A site that mixes aromatic rings and a methionine with exposed backbone and charged side chains poses a double problem: a binder has to cover the greasy surfaces while leaving no buried polar group without a partner. The target here, an iron chaperone from Rhodobacterales or possibly one domain of it, offered such a site to a nanobody. All structures and outcomes were computational predictions, not measurements, and real binding may differ.

Target sequence: MSPKPTDIDSYIAAAPAHMRGALSDLRAALHADLAARGVAVDEVISYAMPGLRLPGRGPVVAGFAAWVRHCSFYPHSGGVIPLFADRIGARGHTKSALHFTPEDPIPSDLLHDMLTARLAEAGAI

Starting nanobody: QVKLEESGGGLVQAGGSLRLSCAASGSIDSITIVGWFRQAPGKEREFVADINLNLGITYYADSVKGRFTIYRDNYKNTVYLQMNSLKPEDTAVYYCNAKDYIDESDYWGQGTQVTVSS

Co-folded model of the target and the binder:
Amino acid sequence: MSPKPTDIDSYIAAAPAHMRGALSDLRAALHADLAARGVAVDEVISYAMPGLRLPGRGPVVAGFAAWVRHCSFYPHSGGVIPLFADRIGARGHTKSALHFTPEDPIPSDLLHDMLTARLAEAGAI
Amino acid sequence: QVKLEESGGGLVQAGGSLRLSCAASGSIDSITIVGWFRQAPGKEREFVADINLNLGITYYADSVKGRFTIYRDNYKNTVYLQMNSLKPEDTAVYYCNAKDYIDESDYWGQGTQVTVSS
Repeated sequence: MSPKPTDIDSYIAAAPAHMRGALSDLRAALHADLAARGVAVDEVISYAMPGLRLPGRGPVVAGFAAWVRHCSFYPHSGGVIPLFADRIGARGHTKSALHFTPEDPIPSDLLHDMLTARLAEAGAI
Repeated sequence: QVKLEESGGGLVQAGGSLRLSCAASGSIDSITIVGWFRQAPGKEREFVADINLNLGITYYADSVKGRFTIYRDNYKNTVYLQMNSLKPEDTAVYYCNAKDYIDESDYWGQGTQVTVSS
């Protein structure tokens, strides 16, 4: 039996093989975007899912997971994804999760704008 | 918010089987882990099994491995605990637990009694 993932590397290794690239790409895109803004984050496993947490016991501001038929991006807020309904297209979503796949990744400009909304909500910008 | 209702408990002879159900309702979009804990009289509540809903990965306490199986039915928003080869030591109140990553909160059901007679 595999142990429960304790870090993002082990989470991705436990994900379905065909989803691993999409998860790694999103992880890298999130770090690149945050670094370009000068926003520091810590990688965590929070409630069994990868997350990026603001330092100093701050909130999680971005997360992601693999599911059977898709991956999800989580801005960790029910107020972010609804702001972008006109740009999500046919992608599956809830108020707190935006679905993506290896064939249909989240565009970098949409990801950037969703992060902007979440960071503003969290007081980091 | 999230409401959990357990069912399926009862009295069973040693060696028998029961299936517990945990039905979730309310704002369940952000539930990532559902599991079972149990508490026998005079004992602390202990972990039994859980399932990670996004990866489908299951974990079991050593005392139940090979006898209990946790699984979900996404059609009914329900998680089941199949308990086989029951022993008197399995007698306890069984509680469903759900973890919500948005609220950063644990939710608990009211419990269902399982009694295994020898």

Residues were numbered sequentially along each chain, without an antibody scheme. At the start, the binder's CDR1 loop met target Tyr47, Ala48, Met49 and Thr94, its CDR2 reached target Lys4, Tyr11, Ala15 and Trp67, and its CDR3 lay across target Tyr47, Met49, Tyr74, His76 and Ser96. Each design added one binder mutation to the baseline, the best design up to that point.

Tyrosine in place of Asp100, in CDR3, was predicted to boost binding greatly. Either residue only grazed target Tyr47, so the benefit was probably indirect. Nearby, binder Ile102 gained a backbone hydrogen bond to target His76 and packing against target Ser77, suggesting that the loop had settled differently. Some contacts were lost, including the salt bridge from binder Asp50 to target Lys4. This design became the baseline.

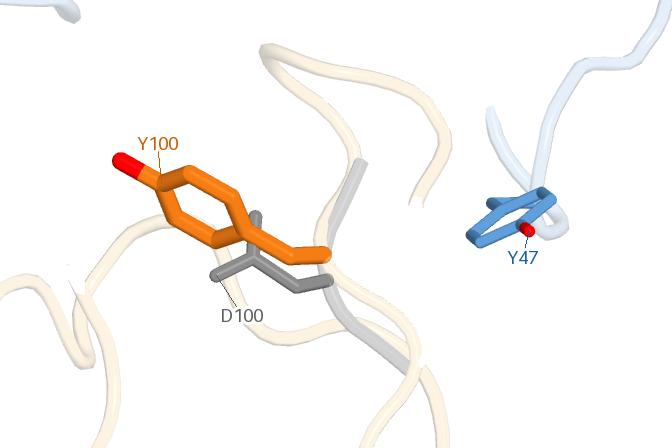
Tyrosine in place of Asp100 beside target Tyr47, with the old side chain gray, the new one orange and the target blue. The close-ups each come from a single predicted structure, whose polar contacts are dashed; some don't hold up in repeat predictions, and the text doesn't count them.

The computed effect of leucine in place of Ile102, in CDR3, was negative. Leucine kept the backbone hydrogen bond to target His76 and still rested on target His76, Ser77 and Ser96, but it lost target Tyr74. Moving the branch point one carbon outward probably spoiled the fit against that ring. Isoleucine stayed.

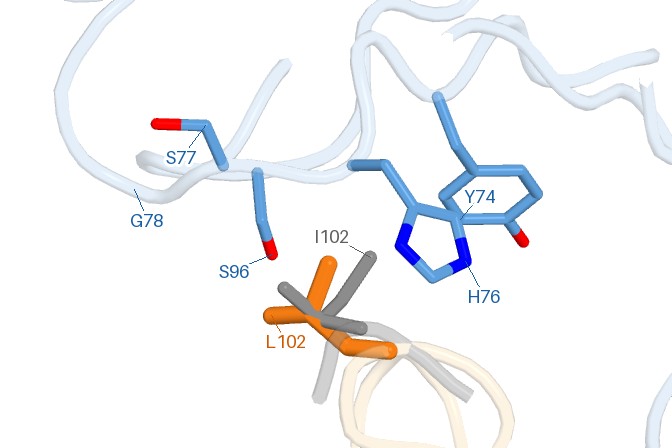
Leucine in place of Ile102, with target Tyr74, His76, Ser77 and Ser96.

For isoleucine in place of Asp29, in CDR1, the modelled consequence for complex formation was a large loss. Aspartate had touched target Thr94 and hydrogen-bonded to it, whereas the mutant could not be placed reliably on the target. A hydrocarbon side chain cannot make that bond, which may explain the loss. The mutation was dropped.

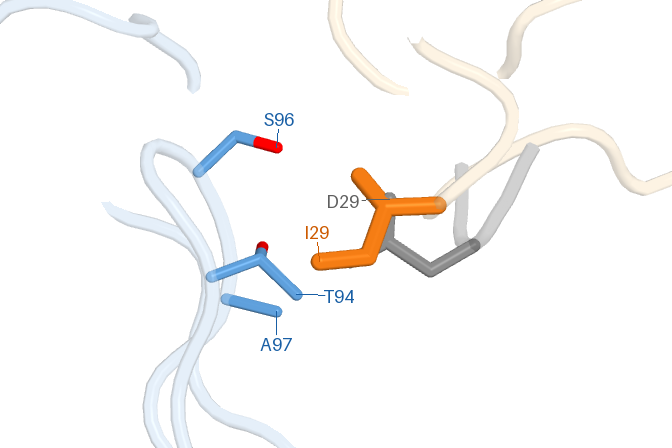
Isoleucine in place of Asp29, overlaid on the baseline pose, with target Thr94, Ser96 and Ala97.

The expected effect on affinity of valine in place of Asp106, in CDR3, was strongly detrimental. Aspartate had made a hydrogen bond to target Tyr47, and with valine no dependable complex emerged. This end of the loop plausibly needed a polar or acidic group. The baseline stood.

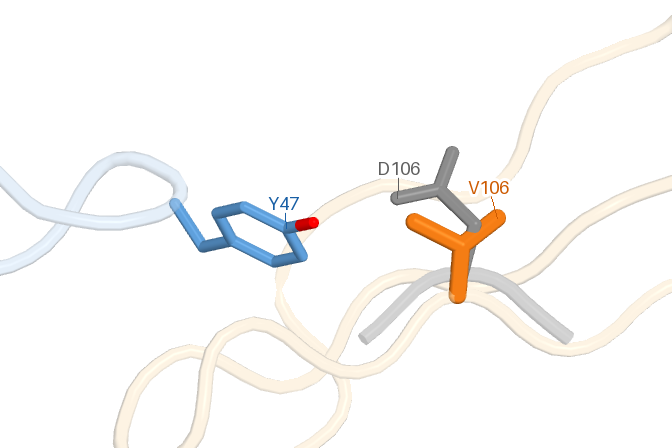
Valine in place of Asp106, overlaid on the baseline pose, with target Tyr47.

Carrying arginine in place of Tyr101, in CDR3, the binder was predicted to attach far less firmly. Tyrosine had nestled among target Ser46, Met49, Tyr74 and His76 and hydrogen-bonded to the backbone of target Pro50. With arginine, the binder's position became uncertain. A flexible, charged chain was probably a poor substitute for a flat ring with a hydroxyl at its tip, and tyrosine was kept.

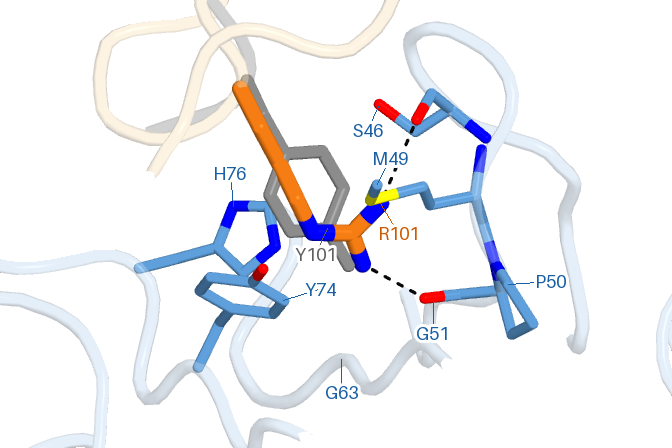
Arginine in place of Tyr101, with target Ser46, Met49, Pro50, Tyr74 and His76.

With glycine in place of Ile57, in CDR2, predicted affinity improved. Isoleucine had merely brushed target Ser2 and Pro3, and glycine made no lasting contact, but binder Leu55 regained the packing against target Tyr11 that it had in the starting design. Glycine allows backbone angles that other residues disfavor, which may have helped the loop seat itself. Gly57 joined Tyr100 in the baseline.

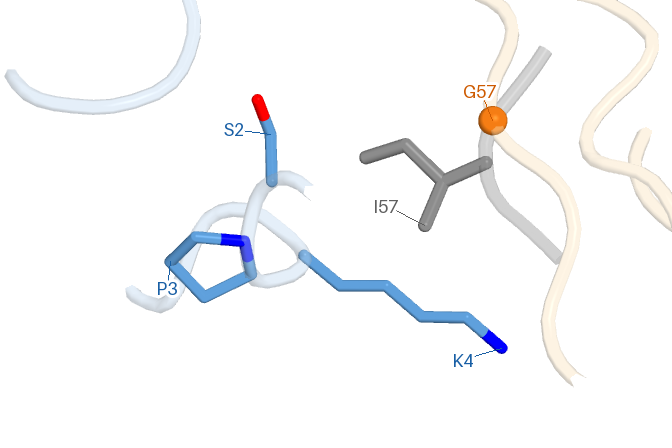
Glycine in place of Ile57, with target Ser2, Pro3 and Lys4.

On this new baseline, leucine in place of Ile102 again appeared to compromise modelled binding. Once more the contact with target Tyr74 disappeared while the residue's other contacts survived. Nothing changed elsewhere this time, strengthening the inference that shape mattered even between two isomers. Isoleucine was retained.

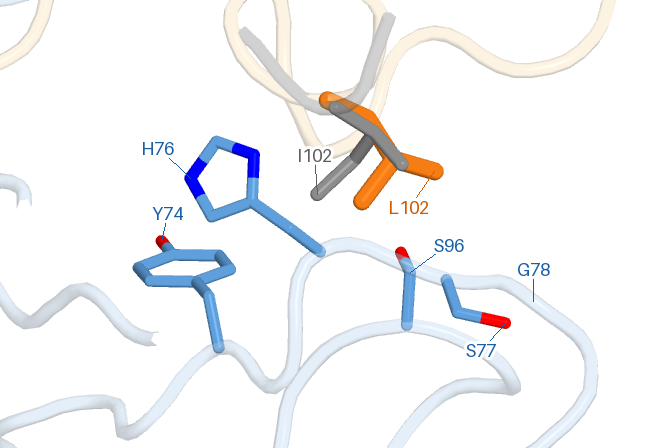
Leucine in place of Ile102, among target Tyr74, His76, Ser77, Gly78 and Ser96.

The predicted effect on binding of phenylalanine in place of Leu55, in CDR2, was sharply negative. Leucine had leaned on Tyr11 in a target helix, and the mutant had no trustworthy placement. Both side chains are hydrophobic, so the likelier trouble was fitting a larger, rigid ring against the helix. Leucine remained.

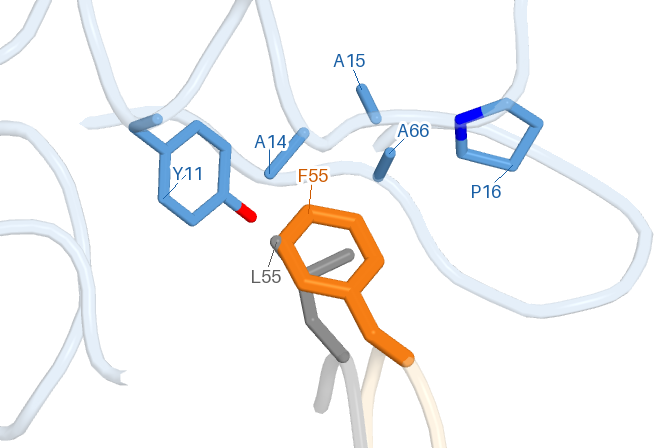
Phenylalanine in place of Leu55, with target Tyr11, Ala14, Ala15, Pro16 and Ala66.

Glutamate in place of Asp106, in CDR3, brought a computed gain in complex formation. The hydrogen bond to target Tyr47 gave way to a glancing touch, while binder Ile33 gained packing against that tyrosine and binder Glu104 against target Ser46. The bond itself was therefore dispensable. Read alongside the valine result, this suggested that charge or polarity was what counted here. Glu106 entered the baseline.

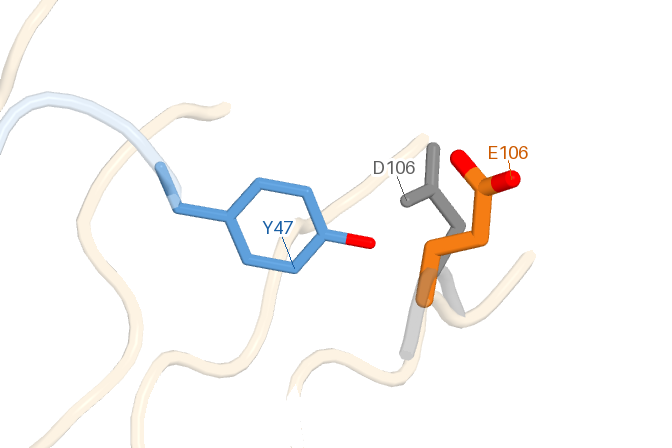
Glutamate in place of Asp106, with target Tyr47.

Alanine in place of Gly57, in CDR2, was expected to be detrimental to affinity. Both residues only skimmed target Ser2, but binder Leu55 lost target Ala14 and Ala15 and picked up target Pro5. Even a methyl group seemed enough to shift the loop on the helix, consistent with glycine's earlier advantage over isoleucine. Glycine stayed.

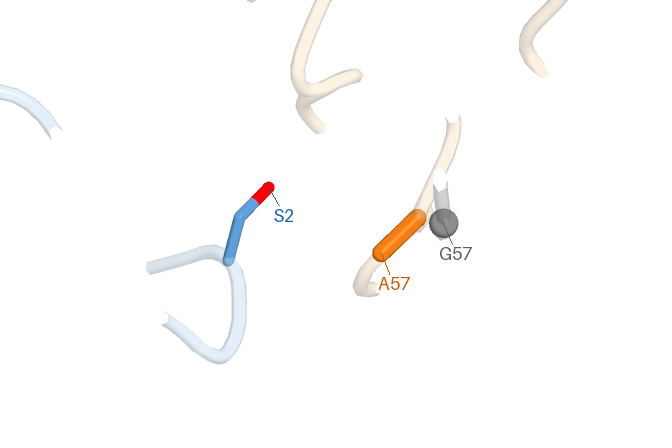
Alanine in place of Gly57, with target Ser2.

With alanine in place of Glu104, in CDR3, the binder was predicted to hold the target much less firmly. Glutamate had formed a salt bridge with target Arg53, packed against and hydrogen-bonded to target Ser46, and bonded through its backbone to target Tyr47. Alanine simply rested against Tyr47, and binder Asp29 and Ile33 lost contacts too. The carboxylate probably helped anchor the whole interface, and it was kept.

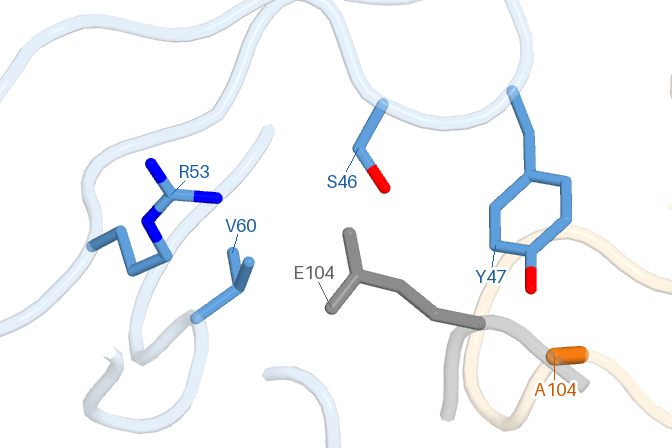
Alanine in place of Glu104, with target Ser46, Tyr47, Arg53 and Val60.

For alanine in place of Ile33, in CDR1, computed affinity was severely compromised. Isoleucine had covered target Tyr47 and Ala48, and the mutant yielded no convincing complex. A lone methyl group was presumably too short to reach that nonpolar surface. The baseline was unchanged.

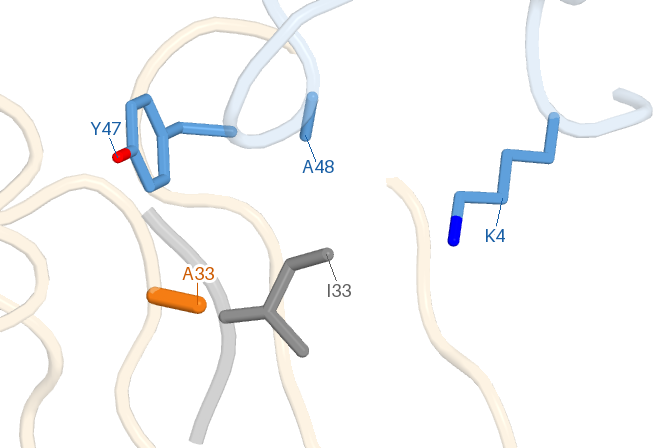
Alanine in place of Ile33, with target Lys4, Tyr47 and Ala48.

Arginine in place of Tyr101, now alongside Gly57 and Glu106, again appeared to weaken predicted binding greatly. In this baseline, tyrosine had supplemented its packing with hydrogen bonds to target His76 and to the backbone of target Pro50 and Phe64. The mutant once more lacked a reliable placement, which suggested that the need for the ring persisted across backgrounds. Tyrosine remained.

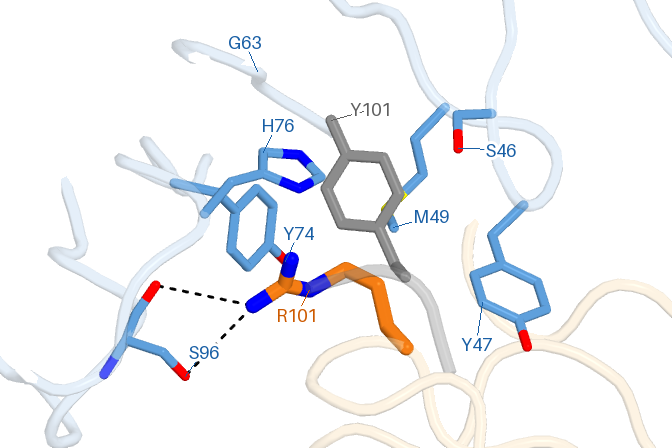
Arginine in place of Tyr101, with target Ser46, Tyr47, Met49, Tyr74 and His76.

The modelled effect on binding of glycine in place of Asn54, in CDR2, was strongly negative. Asparagine had fitted against target Tyr11, Met49 and Trp67, with hydrogen bonds to Tyr11 and the backbone of target Ala66. The glycine design had no well-defined pose, probably because it gave up packing and polar bonds together. It was discarded.

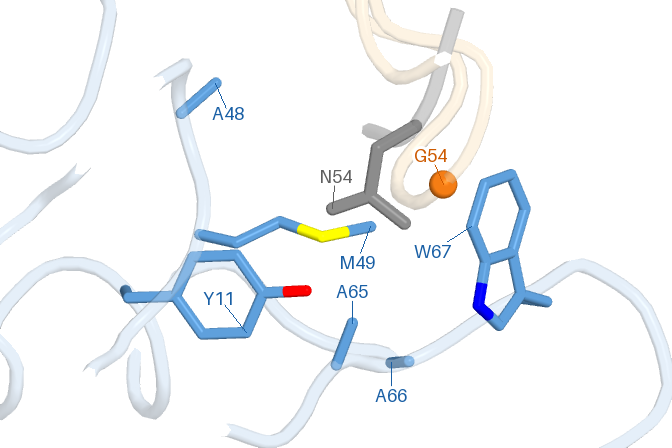
Glycine in place of Asn54, with target Tyr11, Met49, Ala66 and Trp67.

Tyrosine in place of Ser105, in CDR3, brought a large predicted loss in complex formation. Serine had scarcely reached target Tyr47, and tyrosine found no consistent partner. Binder Tyr101 lost its hydrogen bond to the backbone of target Phe64, hinting that the added bulk disturbed the loop, though the contacts did not fully explain so large a loss. Serine was retained.

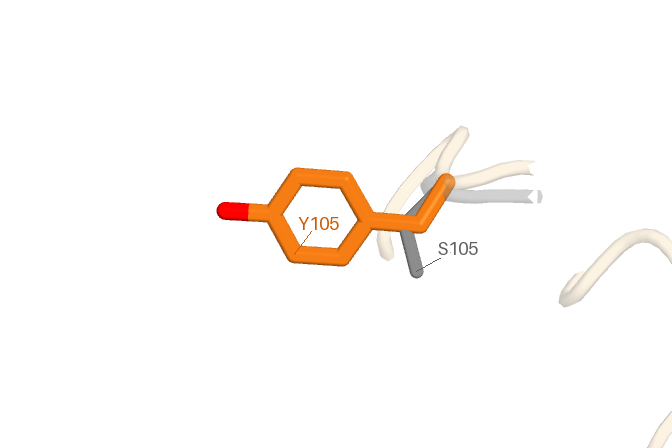
Tyrosine in place of Ser105, with the old binder overlaid on the new pose and no target residue near enough to draw.

From threonine in place of Ile28, in CDR1, essentially no effect on affinity was expected. Neither residue engaged the target steadily, which probably explained the tolerance, although binder Glu104 lost its packing against target Ser46. The baseline kept isoleucine.

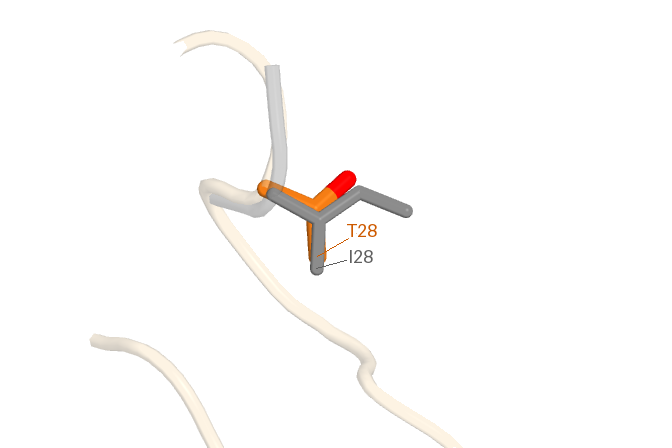
Threonine in place of Ile28, with no target residue near enough to draw.

Carrying aspartate in place of Gly56, in CDR2, the binder was computed to attach far less firmly. Glycine had made no stable contact, whereas aspartate touched target Met1. Meanwhile, binder Leu55 lost target Ala14 and Ala15, and binder Tyr101 lost its bond to the backbone of target Phe64. The added side chain may have distorted the loop, trading valuable contacts for a minor one. The mutation was not kept.

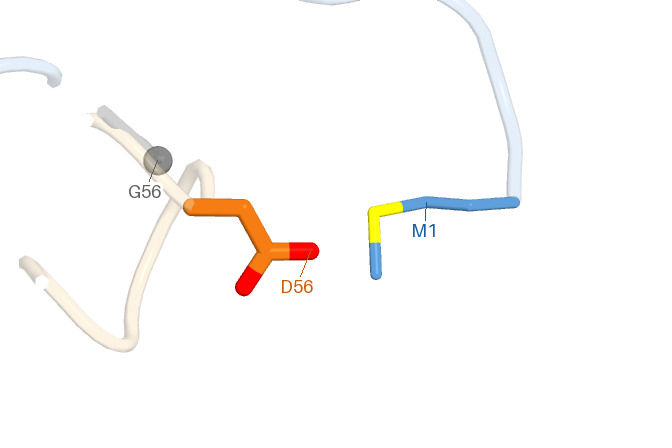
Aspartate in place of Gly56, with target Met1 and the old binder overlaid on the new pose.

The best design overall carried tyrosine in place of Asp100, glycine in place of Ile57 and glutamate in place of Asp106. It was predicted to bind far better than the starting nanobody, and its interface was modelled with confidence.

Final nanobody: QVKLEESGGGLVQAGGSLRLSCAASGSIDSITIVGWFRQAPGKEREFVADINLNLGGTYYADSVKGRFTIYRDNYKNTVYLQMNSLKPEDTAVYYCNAKYYIDESEYWGQGTQVTVSS

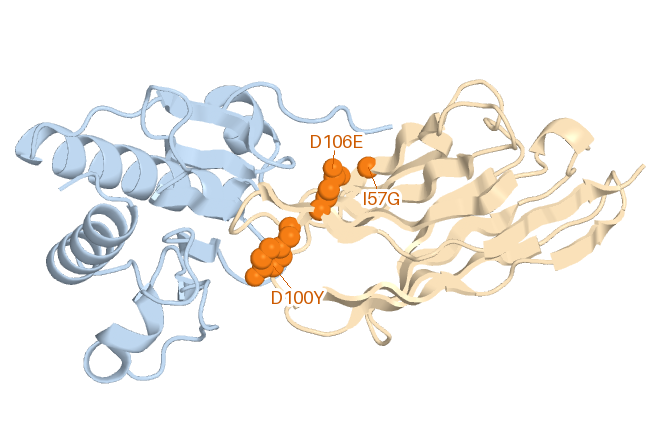
The final complex, with the target pale blue, the binder pale orange and the side chains that differ from the start as orange spheres.

The predictions favored an interface built around three CDR3 residues: the ring and hydroxyl of Tyr101 among target Met49, Tyr74 and His76, the beta-branched Ile102 against target Tyr74, and the acidic Glu104 facing target Ser46 and Arg53. In CDR2 they favored the amide of Asn54 by target Tyr11 and Trp67, with the aliphatic Leu55 on the target helix. In CDR1 they favored the hydrogen-bonding Asp29 at target Thor94's position and the sizeable hydrophobic Ile33 over target Tyr47 and Ala48.

The predicted gains all came from binder positions that hardly touched the target and probably served to arrange those that did: tyrosine at 100, glycine at 57 and glutamate at 106. The changes to avoid were trimming the contact residues at 33, 54 or 104, and placing side chains at 56 or 57, aromatic bulk at 55 or 105, hydrocarbon at 29 or 106, arginine at 101 or leucine at 102.